The starting design is a 91-residue minibinder modelled against Enhancer of rudimentary homolog from Parachela. It lays its second and third helices across the target's strands and neighbouring loops. All structures and outcomes described here come from computation, with no experimental measurement.

Target sequence: MAHTILLLQTTANPASRTYCDYETEDECLEGICRIFELNLRKSMPGEGSITYDIRDLYDFIDRLEDISIMVSQEPKGSPLYLPRGKQFIKEAIYELLLRVRNKQ

Starting design: NLVKKFNKLASKTNKKKYNYEELQELLKELIKVWRKIKKSFLKRITKLRKKKGKSAEKKAEKVKKKFKKYRKQYRKFLKEIAWSIVKLYFQ

Structure prediction before any mutation:
Amino acid sequence: MAHTILLLQTTANPASRTYCDYETEDECLEGICRIFELNLRKSMPGEGSITYDIRDLYDFIDRLEDISIMVSQEPKGSPLYLPRGKQFIKEAIYELLLRVRNKQ
Amino acid sequence: NLVKKFNKLASKTNKKKYNYEELQELLKELIKVWRKIKKSFLKRITKLRKKKGKSAEKKAEKVKKKFKKYRKQYRKFLKEIAWSIVKLYFQ
């Protein structure tokens, strides 16, 4: 239940730097998945449904020039927002997808 | 007032180079002030739209446009601070 900031740079050009924030870490991770899925749909125009495995998502994350999330440590944490890199994001998404599958 | 505090914080981000801990404090203050501004603007818009009528709706749209302007400024400053933090952290 932590406010989470997504920082994304898709190309070497710093002008491609973007930001989104989310109410929770899970919502942020879901947001990253949606970005990947939109990118995948653009590479497969005309496909009604697409399939991929987790390795496709990991490859997408690895190809990004930069990606980080910052997770709020409020009210007691220090630093206030803890940065997390690509490896953390990959592992957290895997765990999220397992939780979603297990709830079904 | 909240707008003056917000503008002062924005001015600080343009004036000097900050270390990691200072950026974290700036981010905290910016988010805290922004949440109050957001709540204030949304409350005012809701109140105006309950009055019904073209005059009240016109005023609500003016307030909404001002809110969007501040939201754009907030997003710009948050982005600058947040990217600075992660670049220092992962260097």

On the binder's second helix, Gln24, Leu27, Lys28 and Ile31 gather around target residues Pro79 to Tyr81. On the third, Ala82, Trp83, Ile85 and Val86 cover the target's Leu7 and Met70, while Tyr89 and Phe90 meet its Pro83. Binder Arg75 and Lys79 hydrogen-bond to the target backbone, and Lys87 lies between target Arg17 and Asp66. Each variant is built on, and compared with, the current lead, meaning the best design so far.

The first variant combines Lys79Arg with Phe90Ile and gives a large predicted loss. Lys79 touches target Arg17 and Tyr19 and hydrogen-bonds to the Arg17 backbone, whereas arginine keeps only the Tyr19 contact. Isoleucine loses the phenyl ring's hold on target Pro83, Arg84 and Gly85, and binder Trp83 loses its hydrogen bond to the target Thr18 backbone. Either mutation could be responsible, and the starting design remains the lead.

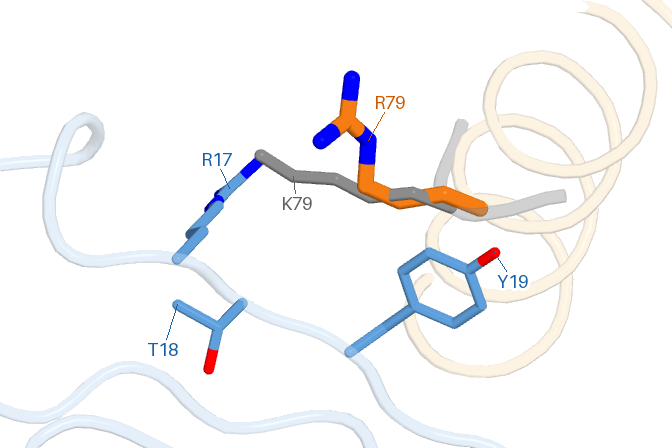
Lys79Arg beside target Arg17, Thr18 and Tyr19, with the old side chain gray, the new one orange and target residues blue. Dashes in these pictures mark polar contacts in a single prediction; the discussion ignores those that don't recur across predictions.

Lys28Ala, on the second helix, brings a predicted gain and becomes the current lead. Both lysine and alanine rest against Leu80 in a target loop. A methyl group may be all this hydrophobic neighbour needs, although no new contact accounts for the improvement.

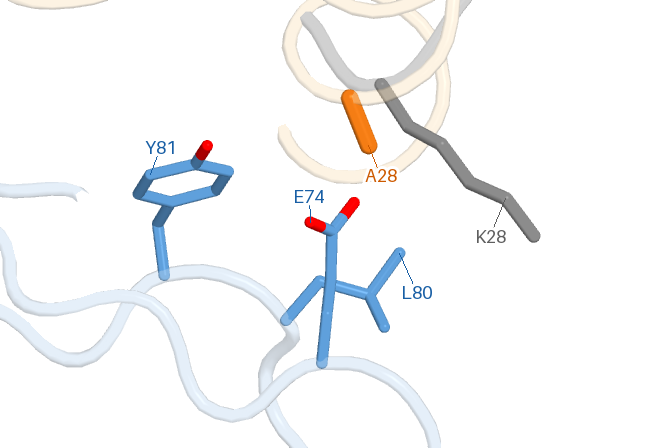
Lys28Ala with target Glu74, Leu80 and Tyr81.

Pairing Gln24Ile with Ala28Met leads to a predicted loss. Isoleucine still touches target Tyr81 but cannot make glutamine's hydrogen bond to that residue's backbone, and it loses target Pro79. Methionine keeps target Leu80 and also reaches Glu74. The missing hydrogen bond is a plausible cause, though the two effects are not separated, and the pair is dropped.

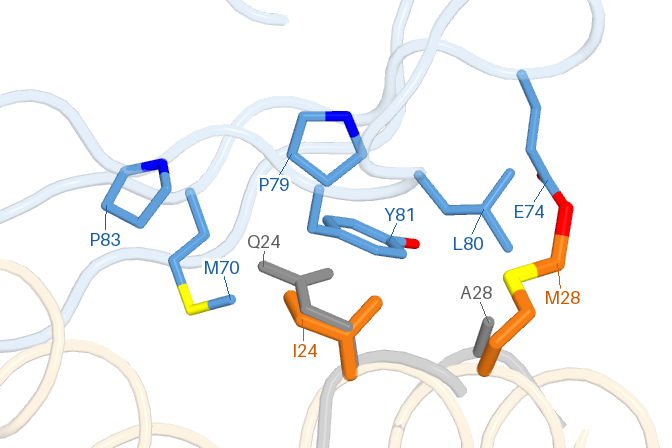
Gln24Ile and Ala28Met near target Glu74, Pro79, Leu80 and Tyr81.

With Lys4Ala and Lys87Asp together, the model predicts a gain, and both are carried forward. Position 4, on the first helix, has no lasting target contact before or after. At position 87, lysine forms a salt bridge with target Asp66 while sitting near the like charge of Arg17. Aspartate reverses this, pairing with Arg17 and lying near Asp66. Binder Phe90 also picks up target Ser68. Arg17 may be the more useful partner, but the gain belongs to the two mutations jointly.

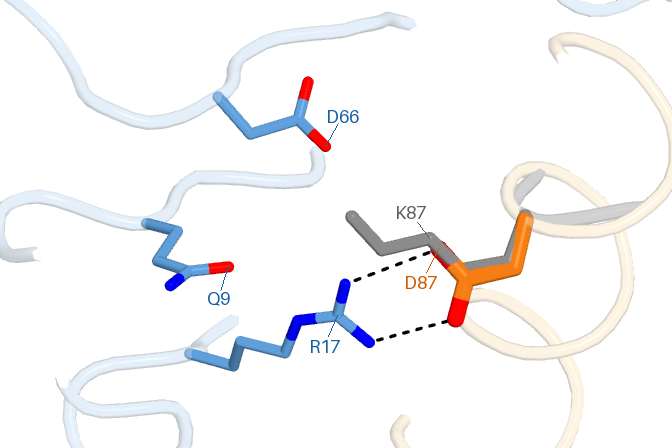
Lys87Asp with target Gln9, Arg17 and Asp66.

A predicted loss follows from Tyr89Met, which is set aside. Methionine preserves the contact with target Pro83, but a flexible chain probably matches the proline ring less well than a flat aromatic face does. Elsewhere, binder Lys79 loses target Tyr19, and Val86 replaces Phe90 against target Ser68.

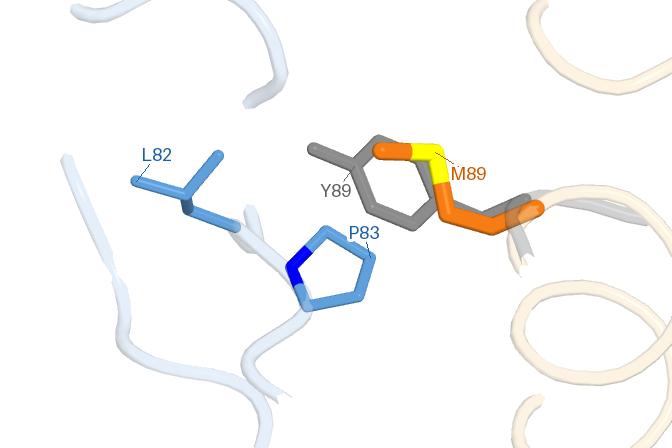
Tyr89Met next to target Leu82 and Pro83.

The variant carrying Trp83Phe and Phe90Tyr also shows a predicted loss. Tryptophan spans target Leu7, Leu8, Gln9, Arg17 and Asp66 and hydrogen-bonds to the Thr18 backbone. Phenylalanine, smaller and without a ring NH, touches Leu7, Arg17 and Thr18 but makes no such bond. Tyr90 trades its predecessor's packing for a hydrogen bond to the target Gly85 backbone. Both sites give up packing, so neither alone can be blamed, and the lead is unchanged.

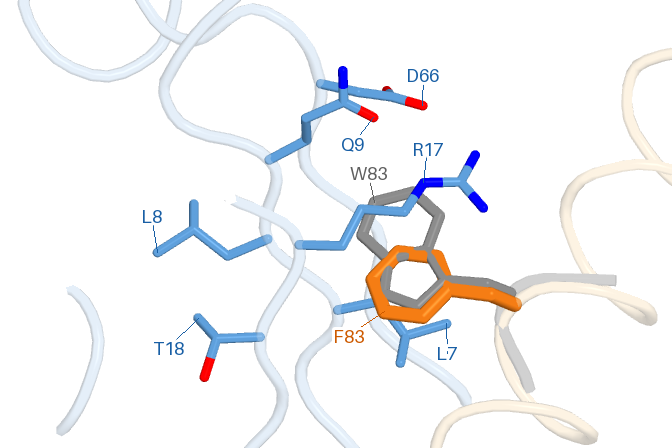
Trp83Phe among target Leu7, Leu8, Gln9, Arg17, Thr18 and Asp66.

Trp83Thr with Val86Met produces a large predicted loss and is discarded. Threonine offers only a hydrogen bond to target Tyr19 in place of the indole's broad coverage. Methionine retains valine's contacts with target Leu7 and Met70 and adds Pro83. Meanwhile, target Arg17 loses both its hydrogen bond from binder Lys79 and its salt bridge with Asp87. Removing the tryptophan seems the likelier cause, though Val86Met is not assessed alone.

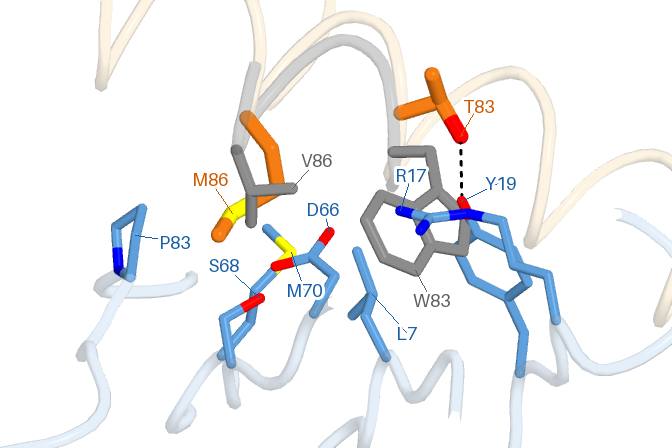
Trp83Thr and Val86Met with target Leu7, Arg17, Tyr19, Met70 and Pro83.

For Phe90Met the outcome is a predicted loss, so phenylalanine stays. The ring covers target Ser68, Pro83, Arg84 and Gly85, while methionine reaches only Pro83 and Arg84. Hydrophobicity alone appears insufficient here without the ring's breadth.

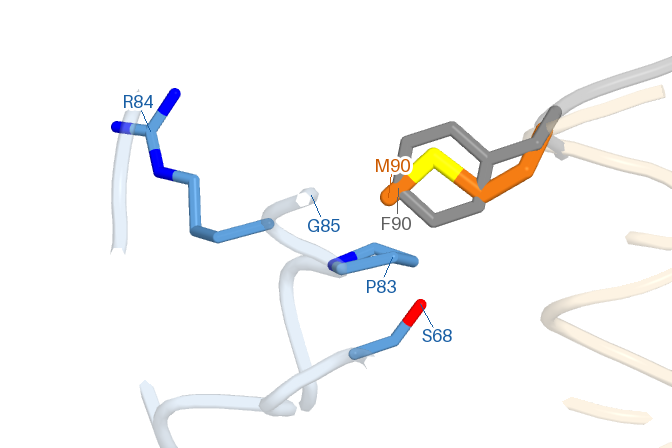
Phe90Met against target Ser68, Pro83, Arg84 and Gly85.

Ile85Gln registers a predicted loss and is not kept. Either side chain touches target Met70, but glutamine puts a polar amide against a nonpolar partner, probably a poorer match. Binder Gln24 also loses its packing against target Pro79 and Tyr81, and Leu78 slips off target Ile5.

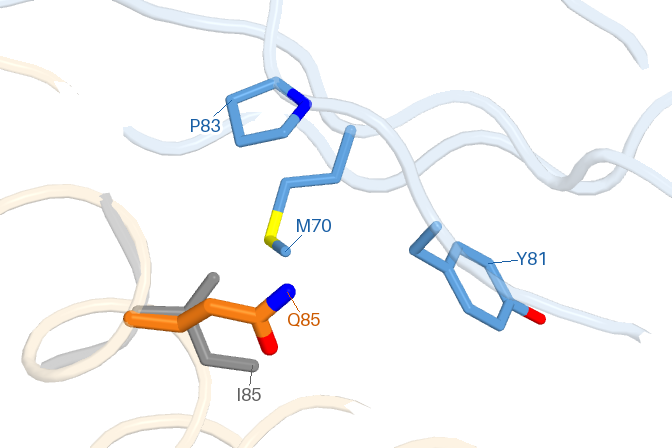
Ile85Gln near target Met70, Tyr81 and Pro83.

The model assigns Ala82Met a predicted loss, leaving alanine in place. Alanine touches only target Leu7, whereas methionine reaches Ile5, Tyr19 and Met70 as well. However, binder Leu78 loses target Ile5 and Gln24 loses its packing on target Tyr81. The larger side chain may crowd a place where the helix needs to sit close to the strands, so added contacts need not mean a better fit.

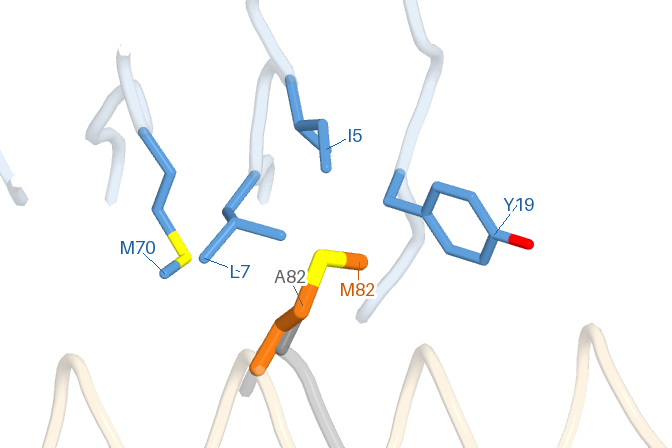
Ala82Met among target Ile5, Leu7, Tyr19 and Met70.

Asp87Trp results in a large predicted loss and is rejected. The salt bridge to target Arg17 disappears, and tryptophan finds no stable contact to replace it. Binder Trp83 also loses its hydrogen bond to target Thr18. This charged patch appears to suit a carboxylate much better than a bulky, neutral ring.

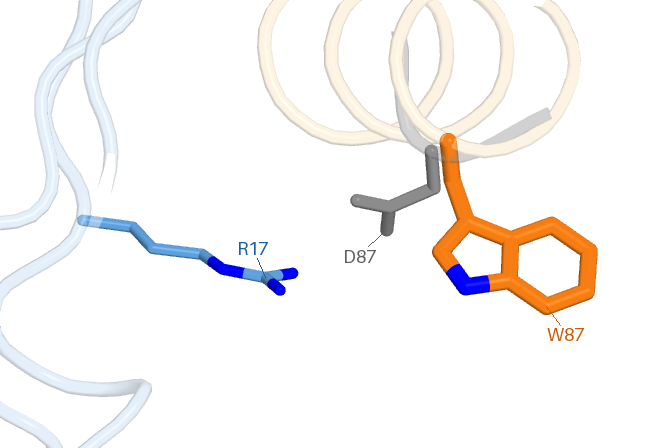
Asp87Trp beside target Arg17.

With Phe90Gln there is a predicted loss, and the lead stands. Glutamine only grazes target Asp66 and Ser68, abandoning the stretch from Pro83 to Gly85. Its amide seems a poor substitute for a flat, nonpolar surface.

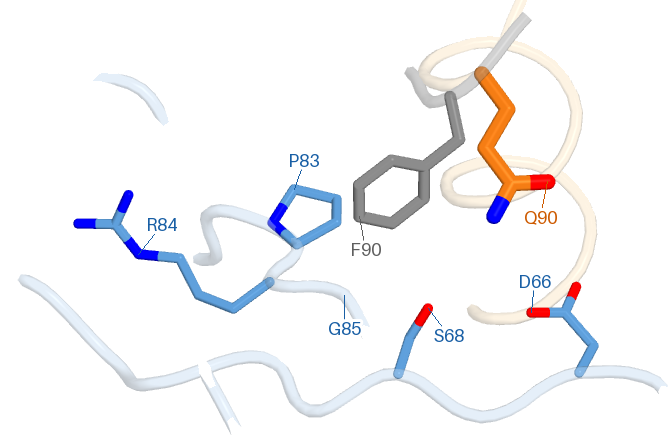
Phe90Gln with target Asp66, Ser68, Pro83, Arg84 and Gly85.

Leu78Ile together with Asp87Glu leaves predicted binding essentially unchanged, and neither is adopted. Isoleucine keeps target Tyr19 but loses Ile5, which binder Ile31 now touches. Glutamate maintains the salt bridge to target Arg17 and is no longer close to Asp66. Either acid may therefore serve, although opposing effects of the two mutations cannot be excluded.

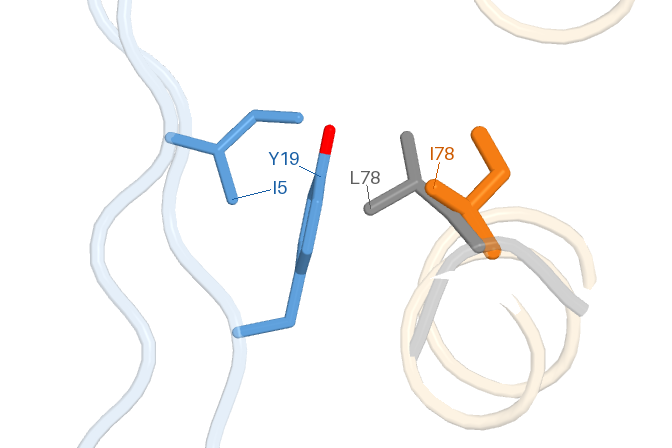
Leu78Ile near target Ile5 and Tyr19.

Phe90Ile, this time alone, yields a predicted loss and is dropped. The shorter, branched side chain makes no persistent target contact, again suggesting that the ring's reach matters. The loss is smaller than in the first variant, hinting that Lys79Arg added to the damage there, although the lead has changed in between.

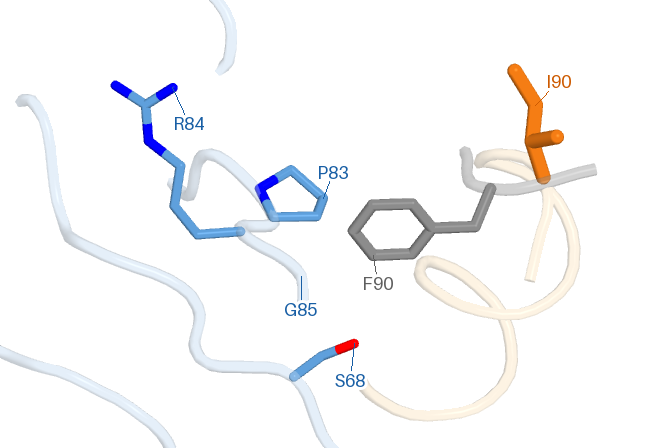
Phe90Ile with target Ser68, Pro83, Arg84 and Gly85.

A predicted loss accompanies Ile31Phe, so isoleucine is retained. The new ring leaves target Tyr81 for His3. Binder Tyr74 and Leu78 gain contacts with target Asp21, but Trp83 loses target Gln9 and Phe90 loses target Gly85. These scattered changes suggest that the extra bulk shifts how the helices sit.

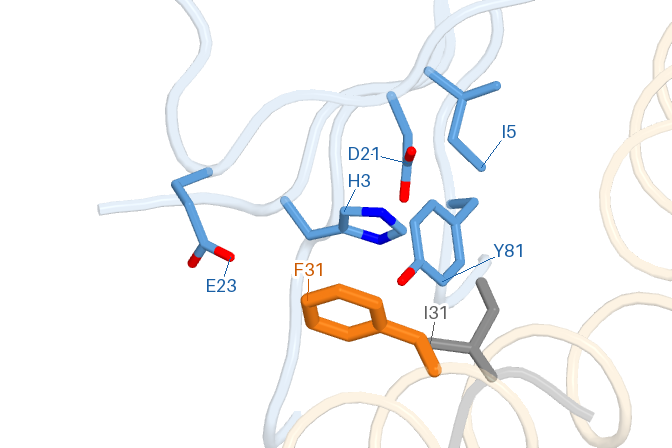
Ile31Phe near target His3, Ile5, Asp21 and Tyr81.

Gln24Val comes out as a predicted loss and is not carried forward. Valine touches target Leu80 but gives up Pro79, Tyr81 and the hydrogen bond to the Tyr81 backbone. New contacts elsewhere, including binder Tyr89 with target Leu82, do not compensate. As with isoleucine earlier, a nonpolar side chain seems unable to replace the amide.

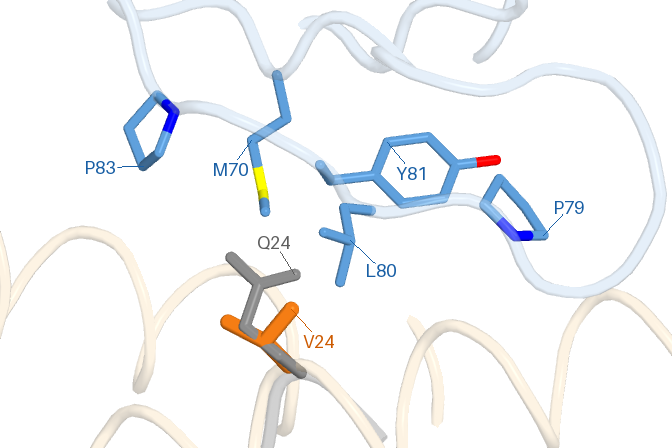
Gln24Val with target Pro79, Leu80 and Tyr81.

Arg75Val delivers a predicted gain and becomes the current lead. In the preceding lead, arginine simply lies against target Tyr19, without the backbone hydrogen bond it has in the starting design. Valine keeps this contact with a compact, uncharged group that may suit the aromatic ring better. The interface also adjusts: binder Lys32 forms a salt bridge with target Glu74, Ala28 gains target Tyr81, and Leu27 moves from Tyr81 to target Met70, while Leu78 and Phe90 lose target Ile5 and Ser68, respectively. The benefit may thus be partly indirect.

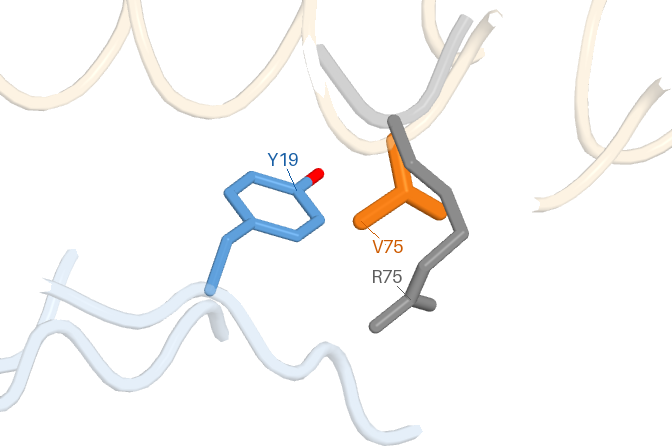
Arg75Val against target Tyr19.

Lys52Gly makes no appreciable difference to predicted binding and is not retained. Neither residue has a lasting target contact from this binder loop, which is consistent with the neutral outcome.

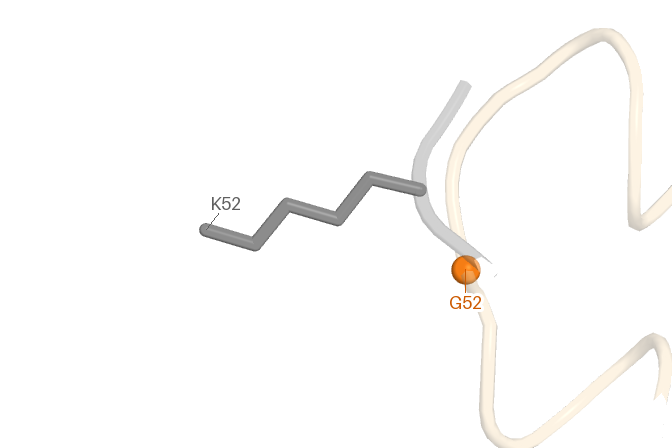
Lys52Gly, with no target residue near enough to be drawn.

The best design overall carries Lys4Ala, Lys28Ala, Arg75Val and Lys87Asp. It shows a large predicted gain over the start, and its interface is modelled with confidence.

Final design: NLVAKFNKLASKTNKKKYNYEELQELLAELIKVWRKIKKSFLKRITKLRKKKGKSAEKKAEKVKKKFKKYRKQYVKFLKEIAWSIVDLYFQ

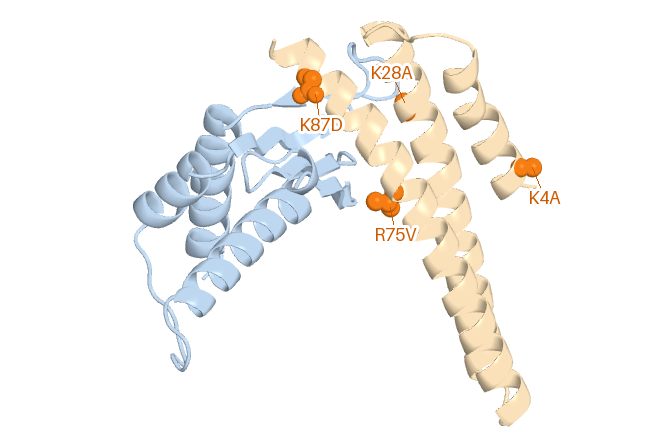
The whole final complex, with the target pale blue, the binder pale orange and side chains that differ from the start as orange spheres.

For this target, the predictions favor a binder whose third helix sets a hydrophobic face against the strands. Tryptophan at binder position 83 covers target Leu7 to Gln9 and hydrogen-bonds to the Thr18 backbone, while Phe90 and Tyr89 supply aromatic rings around target Pro83. Between these contacts and target Tyr19, the preferred binder residues are compact and nonpolar: valine at 75, alanine at 82 and isoleucine at 85, accompanied by Leu78 and Val86. Target Arg17 appears best served by an acid at binder position 87 and a backbone hydrogen bond from Lys79. On the second helix, the predictions favor glutamine at 24 for its bond to the target Tyr81 backbone, alanine at 28 and isoleucine at 31, and the final model adds salt bridges from binder Lys32, Arg35 and Lys38 to target Glu74, Glu23 and Asp21. They disfavor shrinking or replacing the aromatic residues, adding bulk at 31 or 82, putting a large neutral ring at 87, making 85 polar, and making 24 nonpolar.